A phenylalanine on a loop of the target sat at the centre of this binding site, with side chains from the binder's helix and two of its strands gathered around it. The target was a nucleoside triphosphate pyrophosphatase from bacteria of the candidate phyla, possibly just one domain of it, and its partner was a 64-residue minibinder.

The target sequence: MPKIILASQSKQRLNLVKTLNLPIEILPADIDEQAVLFFDQYDKAEKIALAKAQKVAETENDAIIIAADTFCYLQGKILEKPKTLDEAREMLHFQSGQKIEVLTGYAFLNTKTNLSKSGCEKILVEMRRLSEAEIERYVNTEPVLTWSAAFSPAYDSGMALIKNIKGNLTAFTHGLPIDLLVNFLEPVR

The starting binder: SELPEIFVFVVLEDFSVKGKQEALKEVYDEIKKLGIDFILYVTLIDKKNPKKTYTFSHRHYPNR

Backbone model:
């Protein structure tokens, strides 16, 4: 079994990968995401994930490297982490009652065989219509400044903001398509 | 089976990250109007240093 490296600081991704019951090393990729070139938002997610995986691969000759990048996209805007609670309120209001795209880019590299798999999972998320009181409670009780788009479905309170989803489950809930990862790992297990 | 491949070469005066990003977006916005599946290859060429090139590729499916 080769060394398995999660190139991410995401607790959600780590918690998900740990369910595979394999030894996992964490080695976050130190890349300049703003320097990564892309054609559109779907390509951006994939290209950032690839850049993270390739950065870690520079120093690993016999490893499987797992990288991902997740962001929300609505009406031509990428919804980054809010910088203030007011920005978080504005983001939740902007998403209220909307169909948003959650884009999870992924990259899996086997540095020994040079096999790779990468892509972007698009999750369509229909948000409930959120009242001002609900937005205020969420912003004041959750670490909304730590999440892109000011919410996270990985916590029960974040799930309650959502009416419906269509797409890969764990690419949405944990920012990593675990089914695709398991398929990539199967030949070496 | 293989998708049609489209090759585009762009000579840029602004070879910064911003200039390159704008070029890729501009090309893709025009080519995706074809409304077909394809693989797009864009080669960016620095006007000030034409031996300095960088090629980007993307698979396009119209239903995205």
């Amino acid at each position: 079994m080769p060394k398995i490296i999660l190139a991410s600081q995401s607790k959600q991704r780590l918690n998900l990968v740990k369910t595979l019951n394999l030894p996992i090393e964490i080695l976050p990729a130190d890349i300049d995401e703003q320097a990564v070139l892309f054609f559109d938002q779907y390509d951006k997610a994939e290209k950032i994930a690839l850049a993270k995986a390739q950065k870690v691969a520079e120093t690993e000759n016999d490893a499987i490297i797992i990288a991902a990048d997740t962001f929300c996209y609505l009406q031509g805007k990428i919804l980054e982490k809010p910088k203030t609670l007011d920005e978080a309120r504005e983001m939740l209001h902007f998403q209220s009652g909307q169909k948003i795209e959650v884009l999870t880019g992924y990259a899996f590299l086997n540095t020994k065989t040079n096999l790779s798999k990468s892509g972007c999972e698009k999750i369509l998320v229909e948000m409930r219509r959120l009242s001002e009181a609900e937005i205020e409670r969420y912003v004041n009780t959750e670490p909304v400044l730590t999440w892109s788009a000011a919410f996270s479905p990985a916590y029960d309170s974040g799930m309650a903001l959502i009416k419906n989803i269509k797409g890969n489950l764990t690419a949405f809930t944990h920012g990593l398509p675990i089914d695709l990862l398991v398929n990539f790992l199967e030949p070496v297990r | 089976s293989e998708l049609p491949e489209i090759f585009v070469f762009v000579v840029l005066e602004d070879f910064s990250v911003k200039g390159k990003q704008e070029a890729l977006k501009e090309v893709y916005d025009e080519i995706k109007k074809l409304g077909i599946d394809f693989i797009l290859y864009v080669t960016l060429i620095d006007k000030k240093n034409p031996k300095k090139t960088y090629t980007f590729s993307h698979r396009h499916y119209p239903n995205r």

That phenylalanine was F39, preceded in the target by hydrophobic L37 and F38 and followed by acidic D40. Every structure here was computed, and every change in binding reflected a prediction about the variant's interface rather than a measurement. Each trial made one or two replacements in the best design so far, which we will call the baseline.

## Trial 1: H58Y

We began on the binder's third strand with H58Y. The histidine had rested against the target's F39 and D43, hydrogen bonding to the latter. The replacement likely made a looser binder than the baseline. No reliable pose emerged, so we could only infer that the larger ring fitted poorly among the neighbours it had in this design.

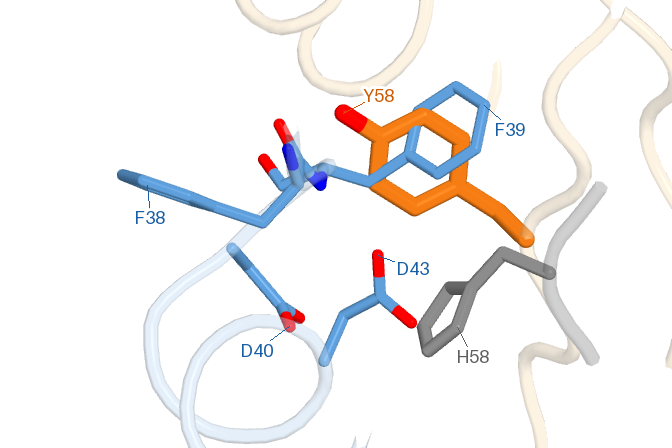
H58Y laid onto the earlier design's pose, with the old side chain gray, the new one orange, and target F38, F39, D40 and D43 blue. Each close-up shows one of several predicted models, with close polar atoms joined by dashes; only those that persist from model to model count as bonds in the text.

## Trial 2: Q21S

Over on the binder's helix, Q21S shortened a glutamine that touched the target's F38 and hydrogen bonded to its backbone. With this replacement, predicted binding weakened. The variant could not be placed with confidence, but serine was plausibly too short to reach that backbone.

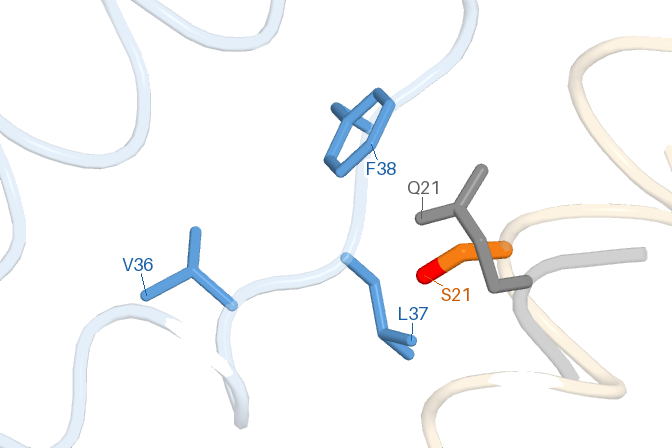
Q21S beside target residues V36, L37 and F38.

## Trial 3: F56W

F56W enlarged a ring on the binder's third strand that lay against the target's L37 and F39. The modelled interface was plausibly less stable afterwards. Its geometry was uncertain, though tryptophan may have needed more room than this spot offered.

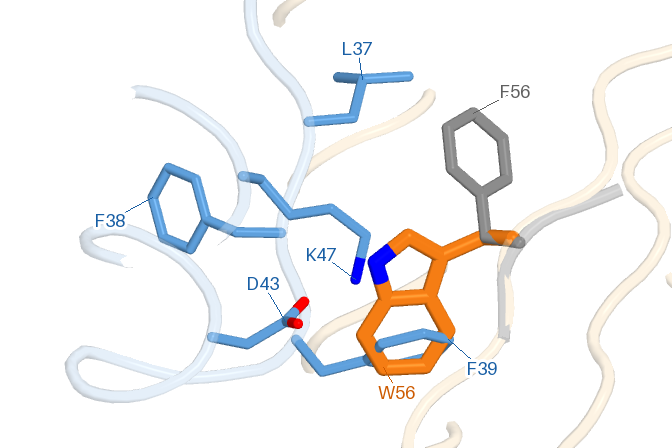
F56W overlaid on the earlier pose, with target L37, F38, F39, D43 and K47.

## Trial 4: H58W

H58W put tryptophan in place of the histidine that bridged the target's F39 and D43. This binder was predicted to underperform the baseline. There was no dependable pose to inspect, but perhaps the bulky double ring could not reproduce histidine's polar contact.

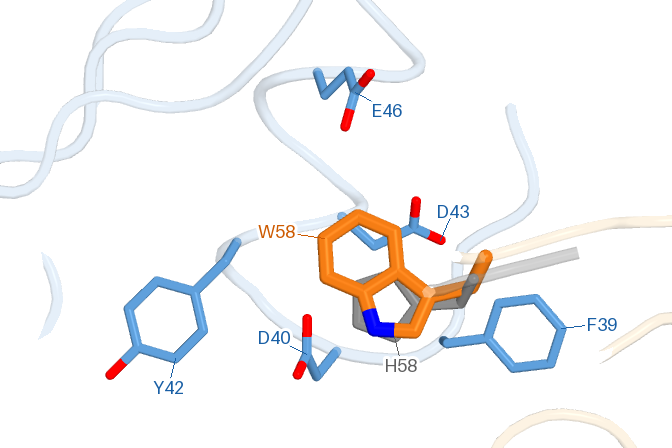
H58W among target residues F39, D40, Y42, D43 and E46.

## Trial 5: Q21N

Q21N removed one methylene from the glutamine that bonded to the backbone of the target's F38. The prediction: essentially no change in binding, so the baseline kept its glutamine. Asparagine retained the amide that serine lacked, which might explain the tolerance, although the pose was too uncertain to say whether the bond survived.

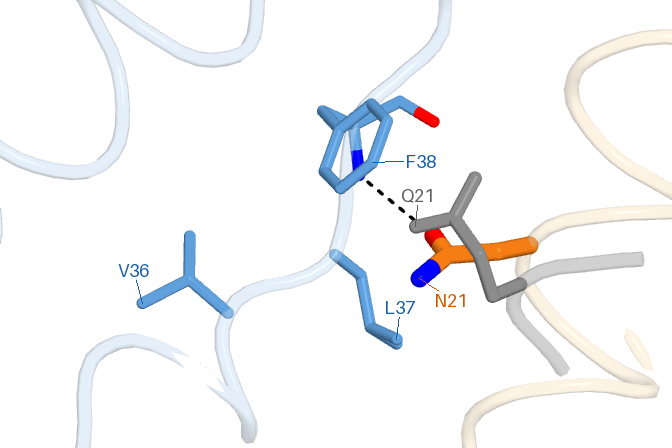
Q21N next to the target's V36, L37 and F38.

## Trial 6: F56V

F56V exchanged the ring touching the target's L37 and F39 for a small, branched side chain. This likely made a tighter binder, and the variant became the baseline. The valine kept F39, gave up L37 in this model and met the target's K47. Valine generally suits strands, and its smaller size may have let this one settle against the target, consistent with tryptophan's poorer showing.

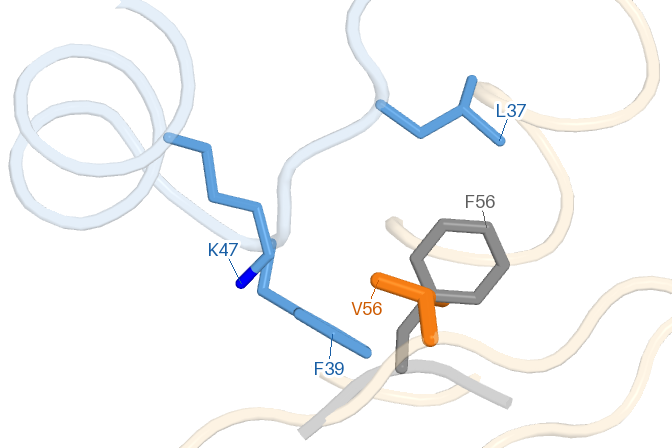
F56V with target residues L37, F39 and K47.

## Trial 7: H58F

With V56 in place, H58F substituted a nonpolar ring for the histidine that contacted the target's F39 and D43. Computed binding weakened, and histidine stayed. Phenylalanine still touched both residues but made no hydrogen bond. The probable cost was covering an aspartate while offering it no polar partner.

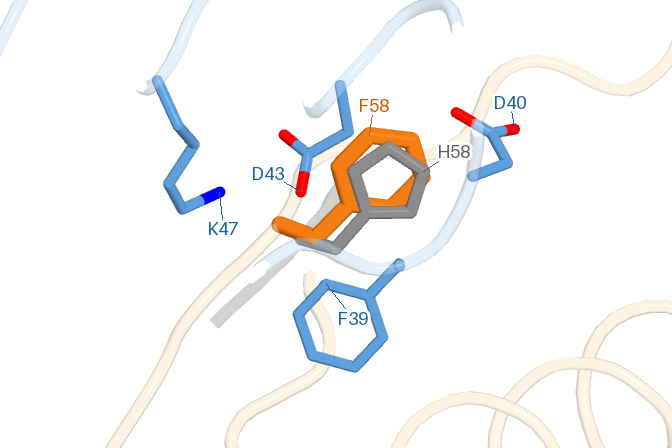
H58F near the target's F39, D40, D43 and K47.

## Trial 8: L40V

On the binder's second strand, L40V trimmed a leucine that leaned on the target's F39. The predicted interface was plausibly more stable, and V40 joined V56 in the baseline. Valine touched the same phenylalanine, so the contacts did not explain the gain. Its preference for strands was one possible contribution.

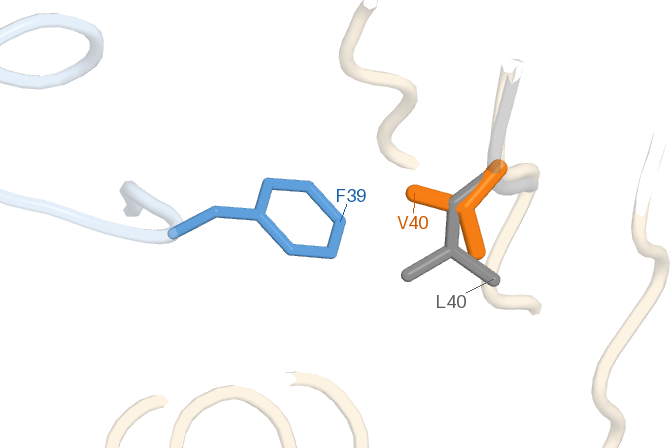
L40V beside the target's F39.

## Trial 9: Q21M and L24A

Two helix replacements came together. Q21M removed the amide bonded to the backbone of the target's F38, and L24A cut back a leucine that now touched both L37 and F39. The binder was predicted to fall far short of the baseline, and its placement was unreliable. Losing either the hydrogen bond or the hydrophobic packing could have hurt, and this trial could not separate them.

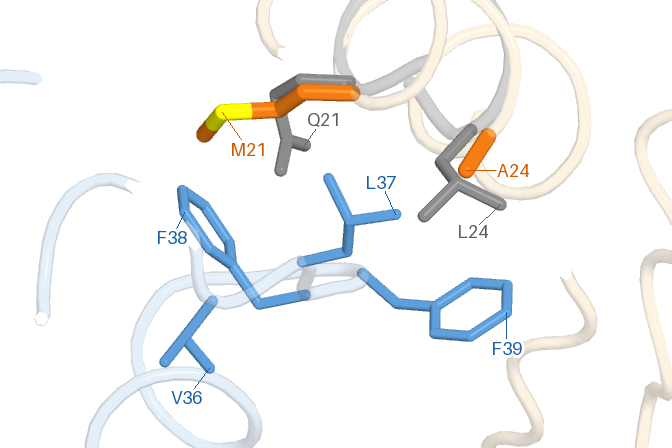
Q21M and L24A laid onto the earlier pose, alongside target V36, L37, F38 and F39.

## Trial 10: K20M and L24F

K20M took the charge from a binder position resting on the target's L37, while L24F enlarged the leucine against L37 and F39. The computed result: a far worse binder, with no trustworthy pose. A rigid ring at binder position 24 might have crowded the target loop, but neither replacement could be singled out from this pair.

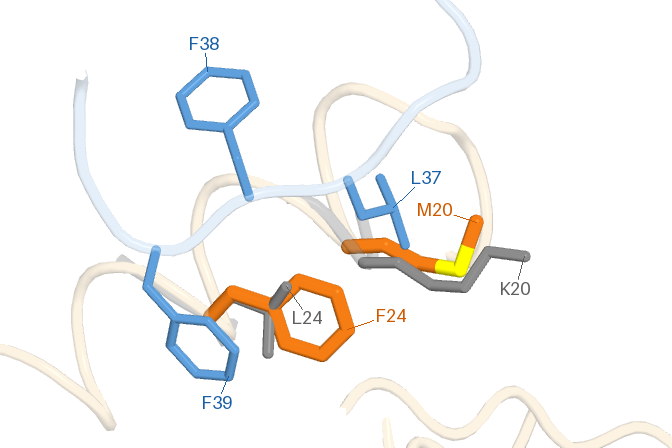
K20M and L24F with the target's L37, F38 and F39.

## Trial 11: Q21M

Next came Q21M alone, again replacing the glutamine that reached the target's F38. It likely made a far looser binder than the baseline, even with the binder's L24 intact. The new contacts could not be established. Methionine has roughly glutamine's reach but lacks its amide, which suggested that hydrogen bonding mattered more here than filling space.

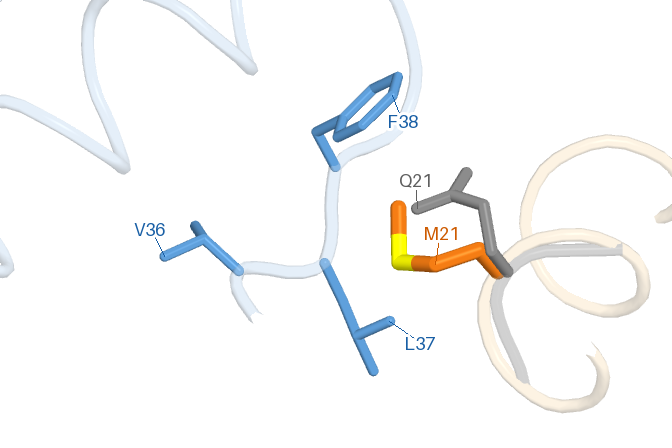
Q21M superimposed on the earlier pose, near target V36, L37 and F38.

## Trial 12: Y54V and H58Y

On the third strand, Y54V removed a ring lying against the target's L37, and H58Y replaced the histidine at F39 and D43. With the pair, predicted binding improved, and both entered the baseline.

The binder's V54 only grazed L37, while Y58 lay against F39, D40 and D43 and hydrogen bonded to D40. Tyrosine plausibly suited this spot by offering a ring to the phenylalanine and a hydroxyl to the aspartate. Yet H58Y alone had fared worse in the starting design. Its effect may have depended on the smaller residues now at binder positions 40, 54 and 56, or Y54V may have supplied the gain.

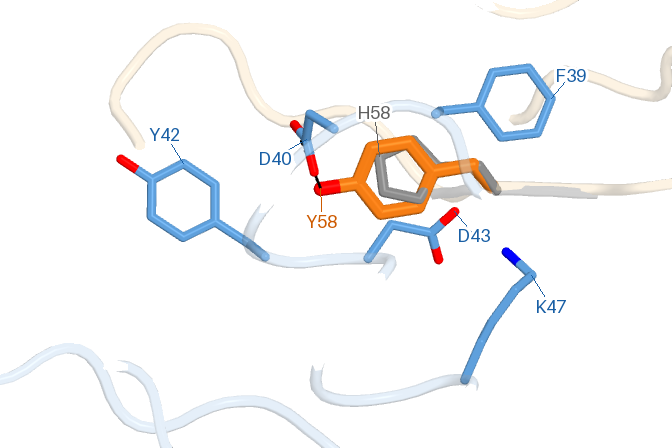
H58Y surrounded by target F39, D40, Y42, D43 and K47.

## Trial 13: L24D

L24D put an aspartate where the binder's leucine met the target's L37 and F39. The modelled interface was plausibly much less stable, and no convincing pose was found. Burying a carboxylate between hydrophobic side chains would strip away its water without compensation, a likely reason for the loss.

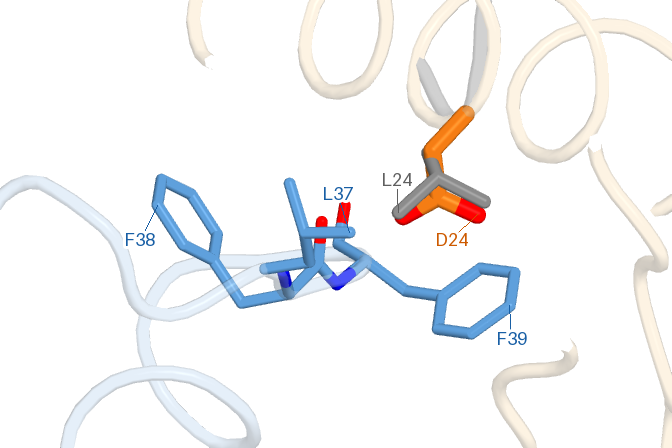
L24D placed on the earlier pose, with target L37, F38 and F39.

## Trial 14: K20M

K20M, now by itself, replaced the lysine lying along the target's L37. The binder was predicted to perform much like the baseline, so lysine stayed. Methionine preserved the L37 contact, although the binder's V56 lost touch with the target's K47. Lysine's hydrocarbon stem apparently mattered more than its charge. This also cast suspicion on L24F in the earlier pair, though the baseline had since changed.

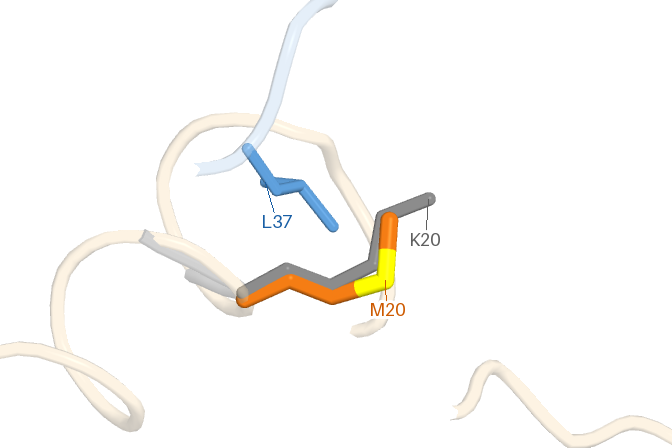
K20M against the target's L37.

## Trial 15: Q21E and R64E

Q21E turned the amide bonded to the target's F38 backbone into an acid. R64E reversed the charge of the binder's terminal arginine, which in this baseline touched the target's Y42 and hydrogen bonded to the backbone of C120. The prediction: a much worse binder, whose position remained unresolved. Charged glutamate cannot donate hydrogen bonds, and extra negative charge may have been unwelcome near the target's aspartates. Either replacement, or both, could have been responsible.

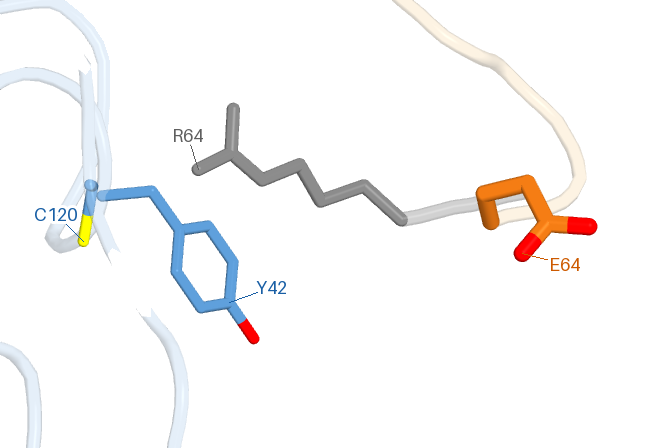
R64E with target residues Y42 and C120.

## Trial 16: Y58N

Y58N put a small amide in place of the tyrosine that spanned the target's F39, D40 and D43. It likely made the binder far looser than the baseline. Asparagine kept only F39, losing the hydrogen bond to D40. Elsewhere, the binder's Y28 lost its own bond to D40, and V56 parted from the target's K47. New contacts from the binder's Y61 to the target's D43 and E46 did not compensate. The tyrosine at 58 may therefore have helped hold neighbouring contacts in position.

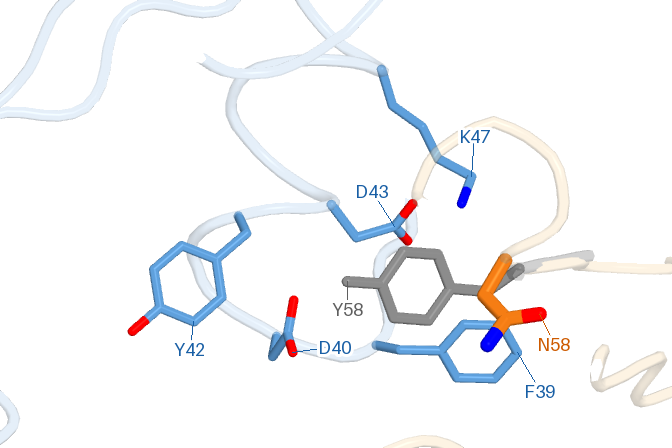
Y58N among the target's F39, D40, Y42, D43 and K47.

## Trial 17: V17M and S57L

V17M lengthened a helix residue touching the target's A35, and S57L replaced a strand serine whose backbone hydrogen bonded to the target's K47. With both, computed binding weakened sharply, and the baseline stood. No pose was firm enough to show why. Leucine could in principle keep a backbone bond, so added bulk at either position was a possible cause.

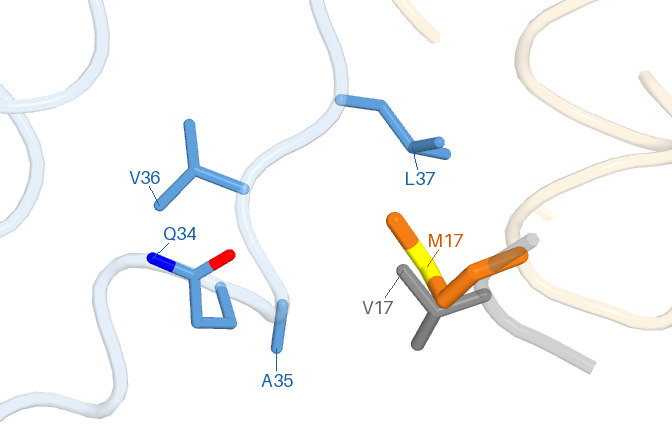
V17M near target residues Q34, A35, V36 and L37.

## What the predictions favored

The best design overall came from trial 12. It carried L40V, Y54V, F56V and H58Y, had a confidently modelled interface, and was predicted to bind far better than the start.

Its sequence: SELPEIFVFVVLEDFSVKGKQEALKEVYDEIKKLGIDFIVYVTLIDKKNPKKTVTVSYRHYPNR

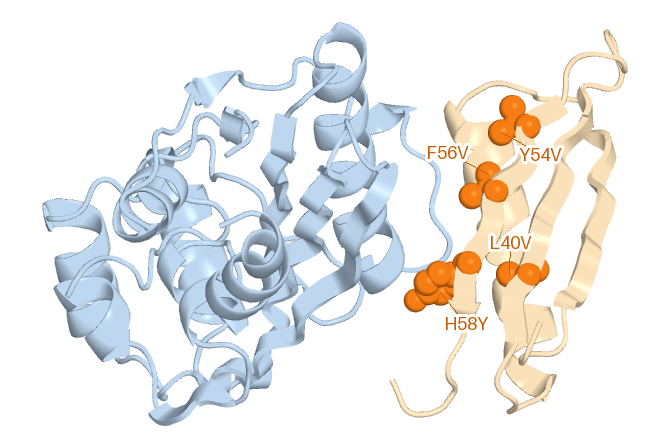
The whole final complex, with the target pale blue, the binder pale orange, and side chains that differ from the start as orange spheres.

For this target, the predictions favored a compact hydrophobic cradle around F39, built from the binder's L24, Y28, V40, V42, V56 and Y58. Valine was preferred to the larger residues tried at 40 and 56, and every variant that lost leucine at 24 fared much worse. At 58, they favored a ring able to hydrogen bond to a target aspartate, with tyrosine succeeding in the company of valines at 40, 54 and 56.

Around that core, they favored an amide at binder position 21, facing the target's F38 backbone, and a long side chain at 20, charged or neutral, against L37. The binder's V17, S57 and R64 made further contacts, though none was tested alone. The things to avoid, by these predictions, were bulk at 56, an acid at 24, loss of the amide at 21, and a small, purely nonpolar or oversized side chain at 58.